# Fitting a helical minibinder to a PPOX class oxidoreductase

The site on this PPOX class F420-dependent oxidoreductase, from an Actinomycetota bacterium, posed a mixed chemical problem. A helix bearing leucine and isoleucine lay beside a tryptophan, open backbone groups and several charged side chains. A binder had to cover the greasy surface while offering partners to any polar groups it shielded from water.

Target sequence: MKHIDEPGAVAAIENARCISLTTFKKDRTAVSTPIWFNILDGKIVVTTEAEAWKTKRIANNPQVQFATCSLRGKVTGPTFHATARVLPATELPRVMAAKKRRYFTARLIQLMPSKRDQVAIEITPVR

Starting binder, 65 residues: DLLKLILKGMEKAADAENDDEAVKLFKAFVDDVIKNSGEDDAKIIKEYYPDFLELFMYFYYDRNN

Predicted complex (target, then binder):
């Protein structure tokens, strides 16, 4: 199953706690990382550090892939192809609020000894 | 407080070279906190350990990728 329009695909994604988000270096090397996510308006949204390598990779190449995965990144479902877009800073509060609703412990990150600027990324599956 | 100690352990354990070592360091940190806690606090930490581990793995992968 490689298209989000297939029956049951959205529900399977919504039932997972993580996706493995695959981004690509300039030399086309794939880098996959588990990440928390929400589905808002039919699109996947995540937050990550503004200076993270995945953010820089997306700015260079917006073509990404994702699949549901375990906590440690073991893929549990089909791979979807998508495009990613770093959202304007004005969208971060909305995405962060959704993250805190789905992942209650995300509220604790603000208590960490060091903090890093965040961005929101919108992931639109290829149809 | 207790929560701040666990979060400090997360930040230190996230410096590990790989996720296997990160998990080991985090667990060791939490075990030490439990050992030095009163019975009530130890019970709470043990009950919520899976949630702390989920948060830690999210933090580790976000910080290091």

All structures and changes in binding described here were predicted by a computational model, and none was observed in an experiment. Each trial applied one or more swaps to the reference, meaning the best design up to that point, and was judged against it. Swaps always refer to binder residues.

At the start, the binder's first helix lay against the target from L108 to S114, and its second helix presented acids to target R72. Its third helix ran past target W36 and ended near target T33 and K54.

## The surface around target W36, and the binder's N-terminus

Trial 1 made the swap E54D. Binder E54, on the third helix, formed a salt bridge with target R17 and rested against target W36 and L71. Predicted binding was reduced, and the starting design remained the reference. The aspartate kept the salt bridge and the contact with L71 but no longer reached W36. Because the charge was conserved, the likely cause was the shorter reach of a side chain with one methylene fewer.

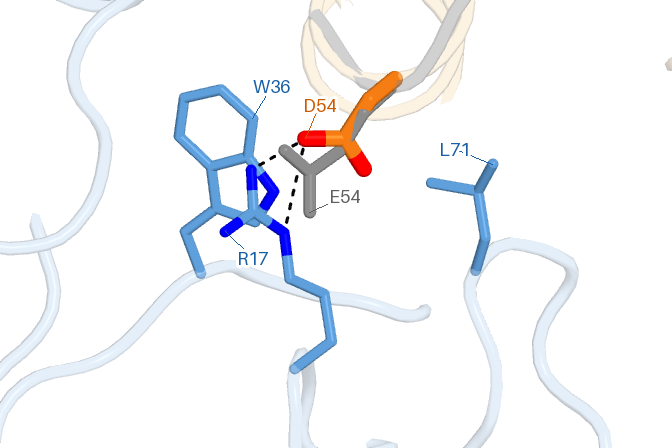
E54D beside target R17, W36 and L71, with the old side chain in gray, the new one in orange and target residues in blue. These views use one predicted model apiece and draw its polar contacts as dashes; only those that persist from model to model count as bonds in the text.

Trial 2 tested Y58Q, one turn farther along the helix. The tyrosine lay against target W36, K99 and I109 and hydrogen bonded to K99. The modelled interface improved, and this design became the reference. Glutamine gave up K99 and I109, settled against target I35 and W36, and hydrogen bonded to the W36 backbone. Binder E54 also gained a hydrogen bond to W36, although binder Y61 lost one to the backbone of target R72. The slimmer side chain probably fitted this spot better, and a backbone group may be a steadier partner than a flexible lysine.

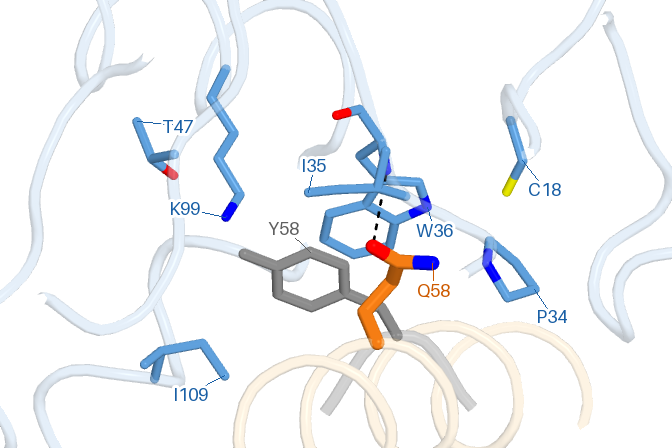
Y58Q among target P34, I35, W36, K99 and I109.

Trial 3 introduced D1S at the binder's N-terminus, where the aspartate had no lasting contact with the target. The swap was predicted to be advantageous and joined Y58Q in the reference. Serine made no lasting contact either, so the contacts did not explain the gain.

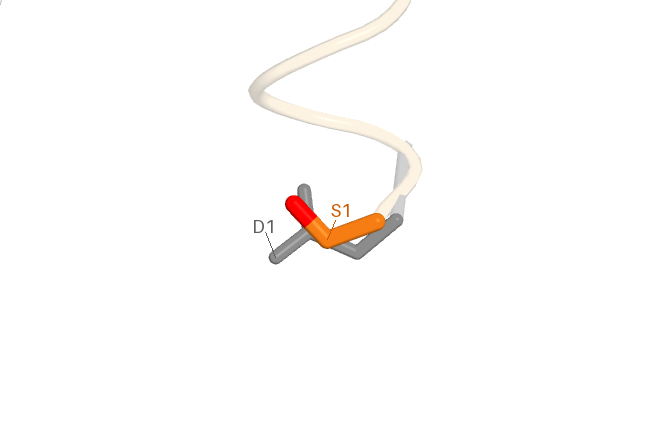
D1S, with no target residue near enough to be drawn.

Trial 4 combined D51S+E54D+Y61V on the third helix. Binder D51 only grazed target T105, binder E54 engaged target R17, W36 and L71, and binder Y61 rested on target P34. The modelled interface deteriorated sharply, and the swaps were dropped. The variant could not be placed reliably on the target, so its contacts were unknown. E54D had already been unfavorable alone, and removing the ring from P34 may have added to the harm, but the share of each swap could not be separated.

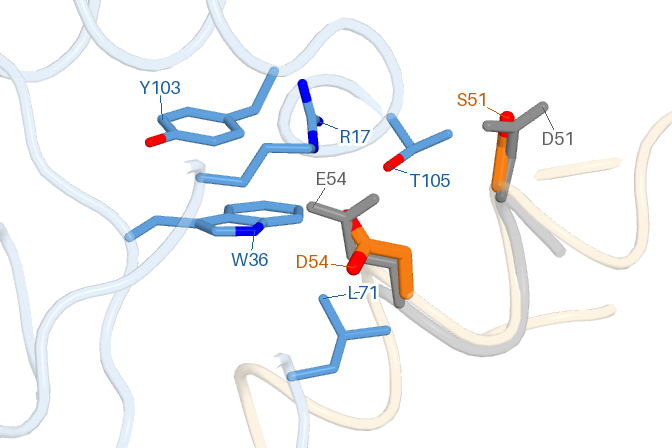
E54D and D51S laid onto the earlier design's pose, near target R17, W36, L71, Y103 and T105.

## The hydrophobic stretch from target T105 to M112

In trial 5, L55A shortened a leucine that touched target W36, T105, L108 and I109. Predicted binding was essentially unchanged, and the reference kept its leucine. Alanine only brushed W36, T105 and I109, while binder M10 and E11 gained contact with target M112 and binder F52 with target L108. These neighbors may have compensated, which would explain how such a well-surrounded side chain could be trimmed at little cost.

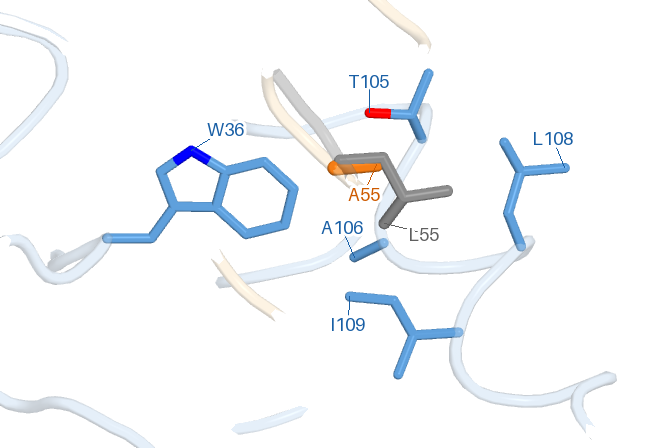
L55A with target W36, T105, A106, L108 and I109.

Trial 6, F59S, replaced a phenylalanine that leaned on target M112. This swap was expected to reduce affinity and was discarded. Serine had no lasting partner, and packing was also lost between binder E54 and target R17, binder M57 and target R72, and binder R63 and target E49. A small polar group is a poor match for methionine, and the scattered losses suggested that nonpolar contact here helped to seat the whole third helix.

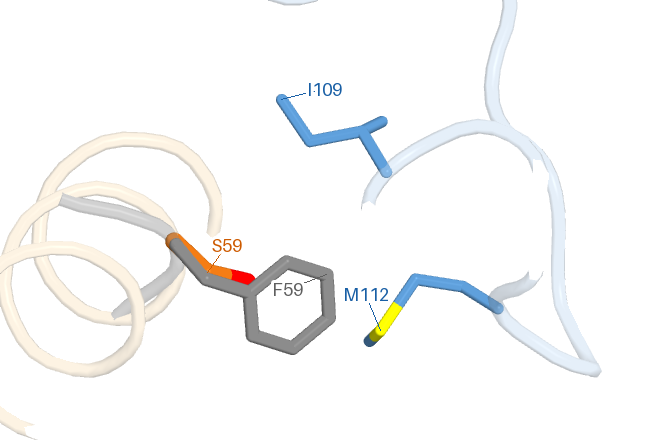
F59S near target I109 and M112.

Trial 7 made F52L, changing a binder ring that only skimmed target L108. The swap was predicted to be tolerated, with no gain, and the reference stood. Leucine skimmed the same residue, so an aromatic ring appeared unnecessary at this marginal position.

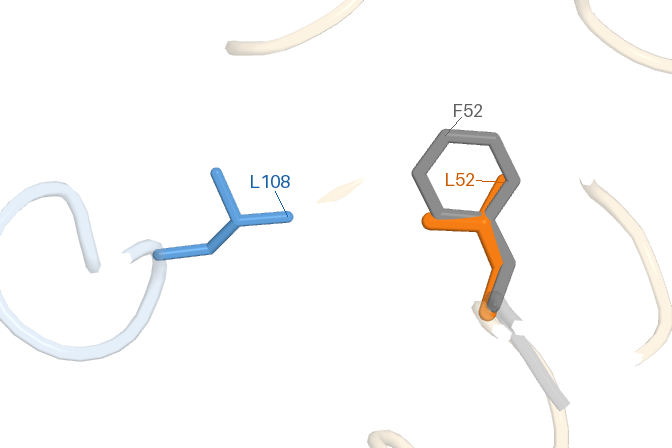
F52L next to target L108.

Trial 8 brought together K8G+E54P+L55K. Binder K8 lightly touched target P113, binder E54 held target R17, W36 and L71, and binder L55 lay among target W36, T105, L108 and I109. The set was predicted to be severely damaging and was not kept. No dependable bound arrangement emerged. Each swap had a plausible cost, since glycine loosens a helix, proline interrupts its backbone hydrogen bonds, and lysine would bring a charge into a largely nonpolar patch. The trial could not show which mattered most.

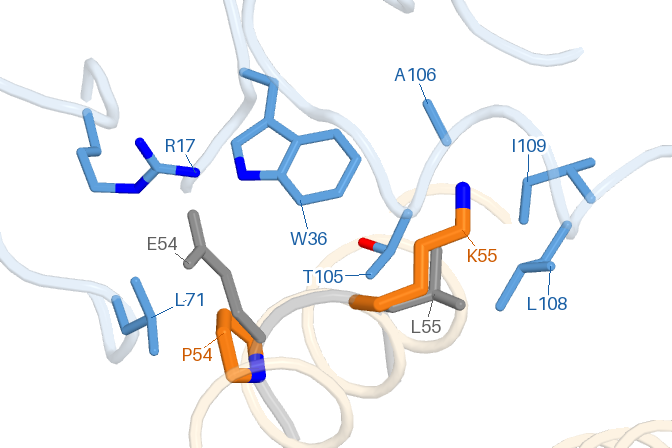
E54P and L55K laid onto the earlier design's pose, with target R17, W36, L71, T105, L108 and I109.

Trial 9 tried L3M on the first helix, where the leucine met target L108. The modelled interface was about as good as before, and the swap was not adopted. Methionine kept that contact, and binder E11 gained one with target M112. Either nonpolar side chain seemed able to cover L108.

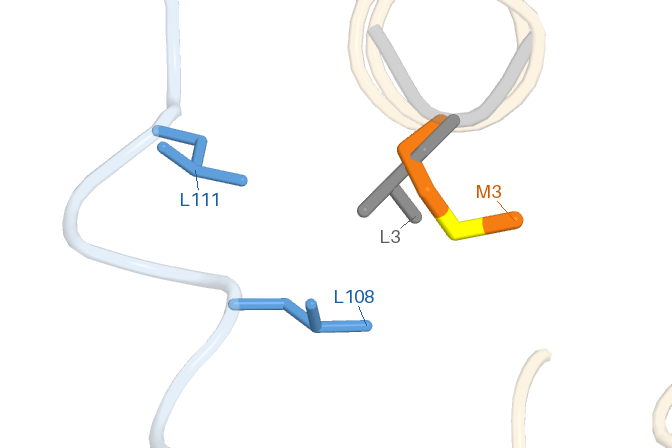
L3M beside target L108 and L111.

## Target R72, the patch near target T33, and the periphery

Trial 10 changed all three helices with L3I+D19E+M57L. Binder L3 touched target L108, while binder D19 formed a salt bridge with target R72 and binder M57 lay against that arginine. The combination was expected to enhance affinity, and all three swaps entered the reference.

Binder I3 and L57 kept their predecessors' partners, and E19 now lay along R72 while retaining the salt bridge. Binder E11 gained contact with target M112 and binder D62 with target E49, whereas binder V23 eased away from R72. The longer acid may have suited arginine, which offers a hydrocarbon stem as well as a charge, but no swap was isolated and the credit belonged to the set.

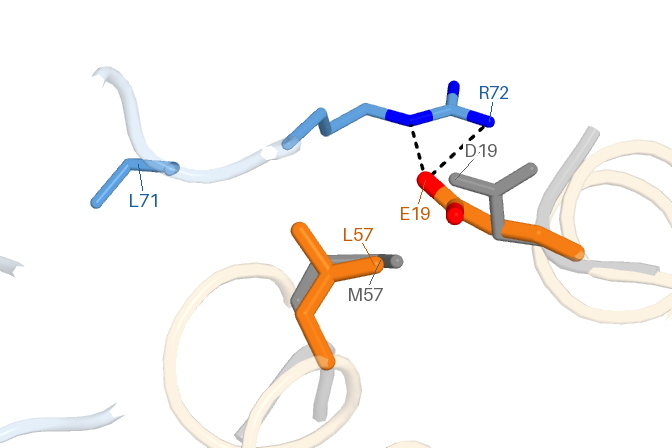
M57L and D19E with target L71 and R72.

Trial 11 applied E21D+I44L+N65Q. Binder E21 and I44 had no lasting target partners. The C-terminal N65 rested on target T33 and used its backbone to hydrogen bond with target R57 and the backbone of target K54. Predicted binding stayed about the same, and the reference was retained. Binder D21 and L44 remained out of contact, while Q65 hydrogen bonded to T33 and preserved the backbone bonds. Those bonds do not require a particular side chain, which probably explained the tolerance.

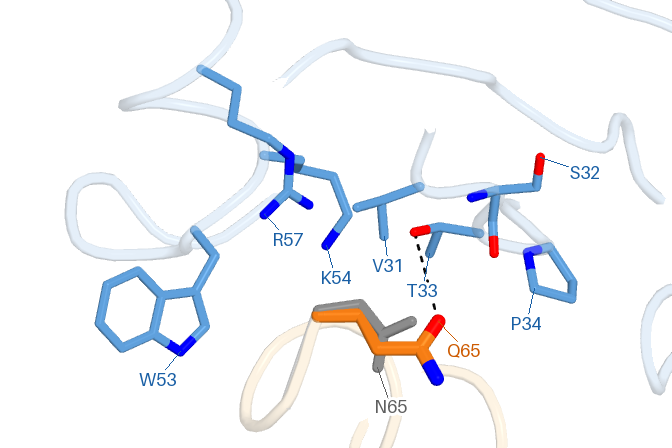
N65Q near target T33, W53, K54 and R57.

Trial 12 tested E11A+V23Y+N65W. Binder E11 lay against target M112, P113 and S114, hydrogen bonding to both the side chain and backbone of S114. Binder V23 grazed target R72, and binder N65 contacted target T33, K54 and R57. The modelled interface deteriorated, and the set was rejected.

Binder Y23 now rested on R72, and W65 added contact with target V31 while keeping the backbone bonds. Alanine, however, only brushed M112. Binder L57 also left R72, and binder D62 lost its contact with target E49 and its salt bridge to target K54. The lost polar interactions plausibly outweighed the new aromatic packing, though no single swap could be blamed.

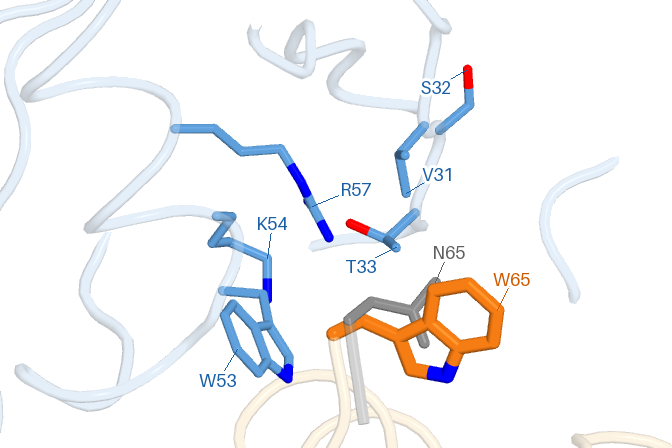
N65W with target V31, T33, K54 and R57.

Trial 13 took N65Q alone, again replacing the asparagine beside target T33, K54 and R57. It was predicted to be tolerated without benefit and was not carried forward. Glutamine made the same hydrogen bonds as in trial 11, so exchanging packing on T33 for a hydrogen bond appeared to be an even trade.

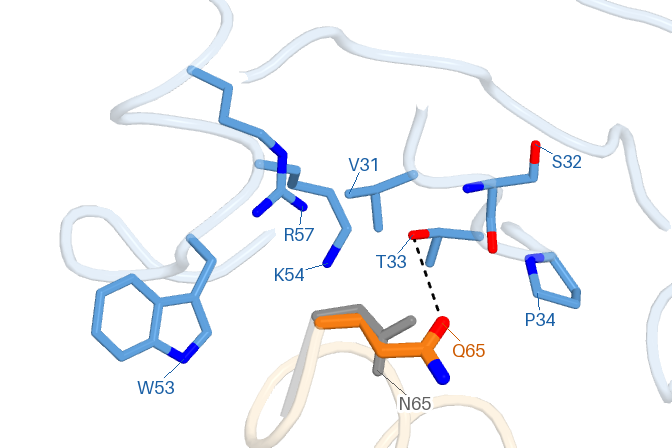
N65Q beside target T33, P34, K54 and R57.

Trial 14 made E21D alone, at a second-helix position without a steady target partner. Predicted binding was effectively unchanged, as was the reference. Aspartate also stayed out of contact. Binder Y48 and D51 gained contacts with target F104, a reminder that extra contacts need not make a better design.

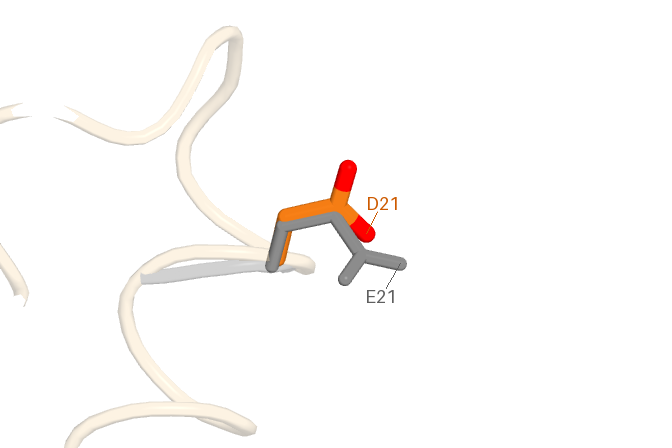
E21D, with no target residue within drawing range.

Trial 15 reversed a charge with D40K, on a part of the third helix that did not steadily touch the target. The modelled interface neither improved nor deteriorated appreciably, and the swap was left out. Lysine found no partner either, which probably explained why the sign of the charge mattered little.

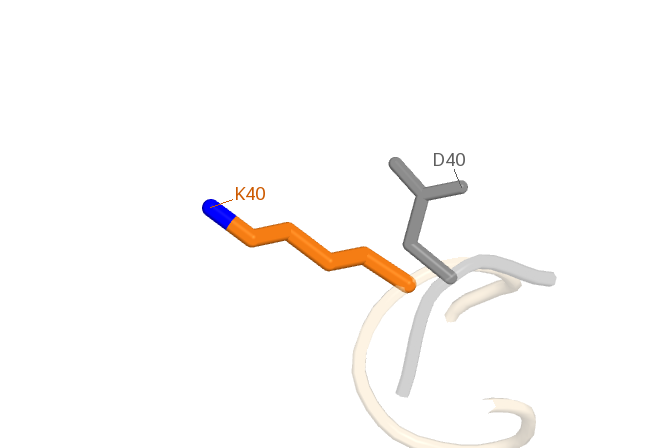
D40K, with no target residue close enough to show.

## The target surface at P34, W36 and M112

Trial 16 combined Q58M+F59V+N65I. In the reference, binder Q58 lay against target I35 and W36 and hydrogen bonded to the backbones of target P34 and W36. Binder F59 touched target M112, and binder N65 engaged target T33, K54 and R57. Predicted binding was about level, so the reference was kept.

Methionine exchanged the hydrogen bonds for packing against target C18, P34, I35 and W36. Valine only grazed M112, but binder M10 gained contact there. Isoleucine kept T33 and the bond to R57 while losing the bond to K54. Binder Y61 gained a hydrogen bond to the backbone of target L71, and binder E54 lost packing on target R17. Gains and losses may have cancelled. The result suggested that a slim, flexible shape mattered at binder position 58, and that valine might preserve nonpolar character at position 59 where serine had not, although neither swap was tested alone.

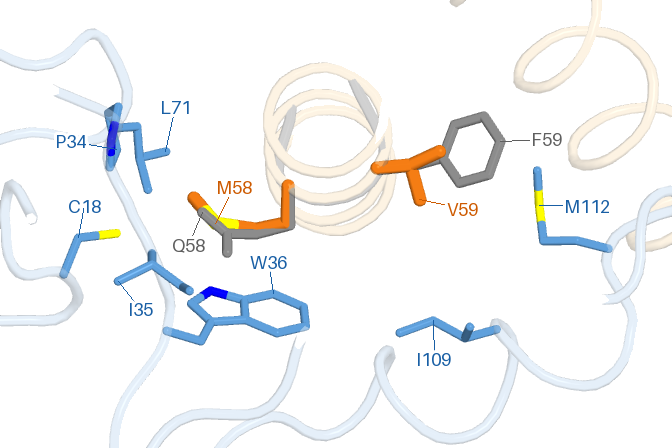
Q58M and F59V among target C18, P34, I35, W36 and M112.

## The whole interface

The best design was the one from trial 10, carrying D1S+L3I+D19E+M57L+Y58Q. Its predicted binding was greatly improved over the start, and its interface was modelled with confidence.

Final sequence: SLIKLILKGMEKAADAENEDEAVKLFKAFVDDVIKNSGEDDAKIIKEYYPDFLELFLQFYYDRNN

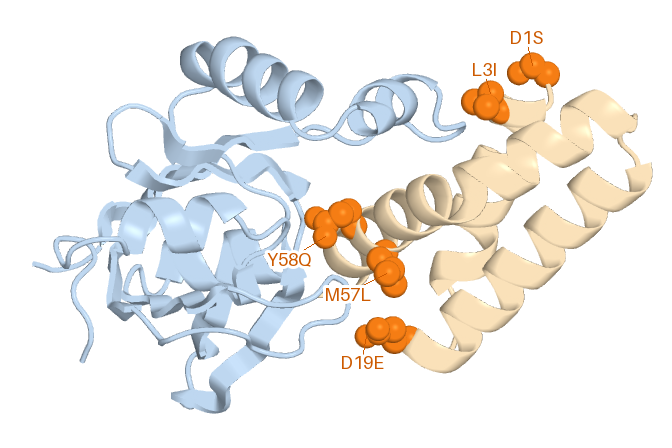
The whole final complex, with the target in pale blue, the binder in pale orange and side chains that differ from the start as orange spheres.

Around target W36, the predictions favored a glutamate at binder position 54, long enough to reach both target R17 and the tryptophan. At binder position 58 they favored glutamine over tyrosine, with methionine a possible alternative. Along target L108 to M112, the favored design offered nonpolar side chains at binder positions 3, 7, 52, 55 and 59, with some latitude in size or shape at 3, 52 and 55.

Polar contacts bordered this core. Binder E19 and D20 paired with target R72, with binder L57 alongside. Binder E11 bonded to target S114, binder D62 and R63 paired with target K54 and E49, and binder Y61 covered target P34. These roles rested on modelled contacts or combined swaps and were less certain. Binder position 65 worked largely through its backbone, while swaps at 21 and 40 made little difference.

The predictions disfavored a shorter acid at binder position 54 and serine at 59. More tentatively, they argued against removing the hydrogen bonds of binder E11 or the ring of Y61, placing a charge at position 55, or putting glycine or proline into the helices that met the target.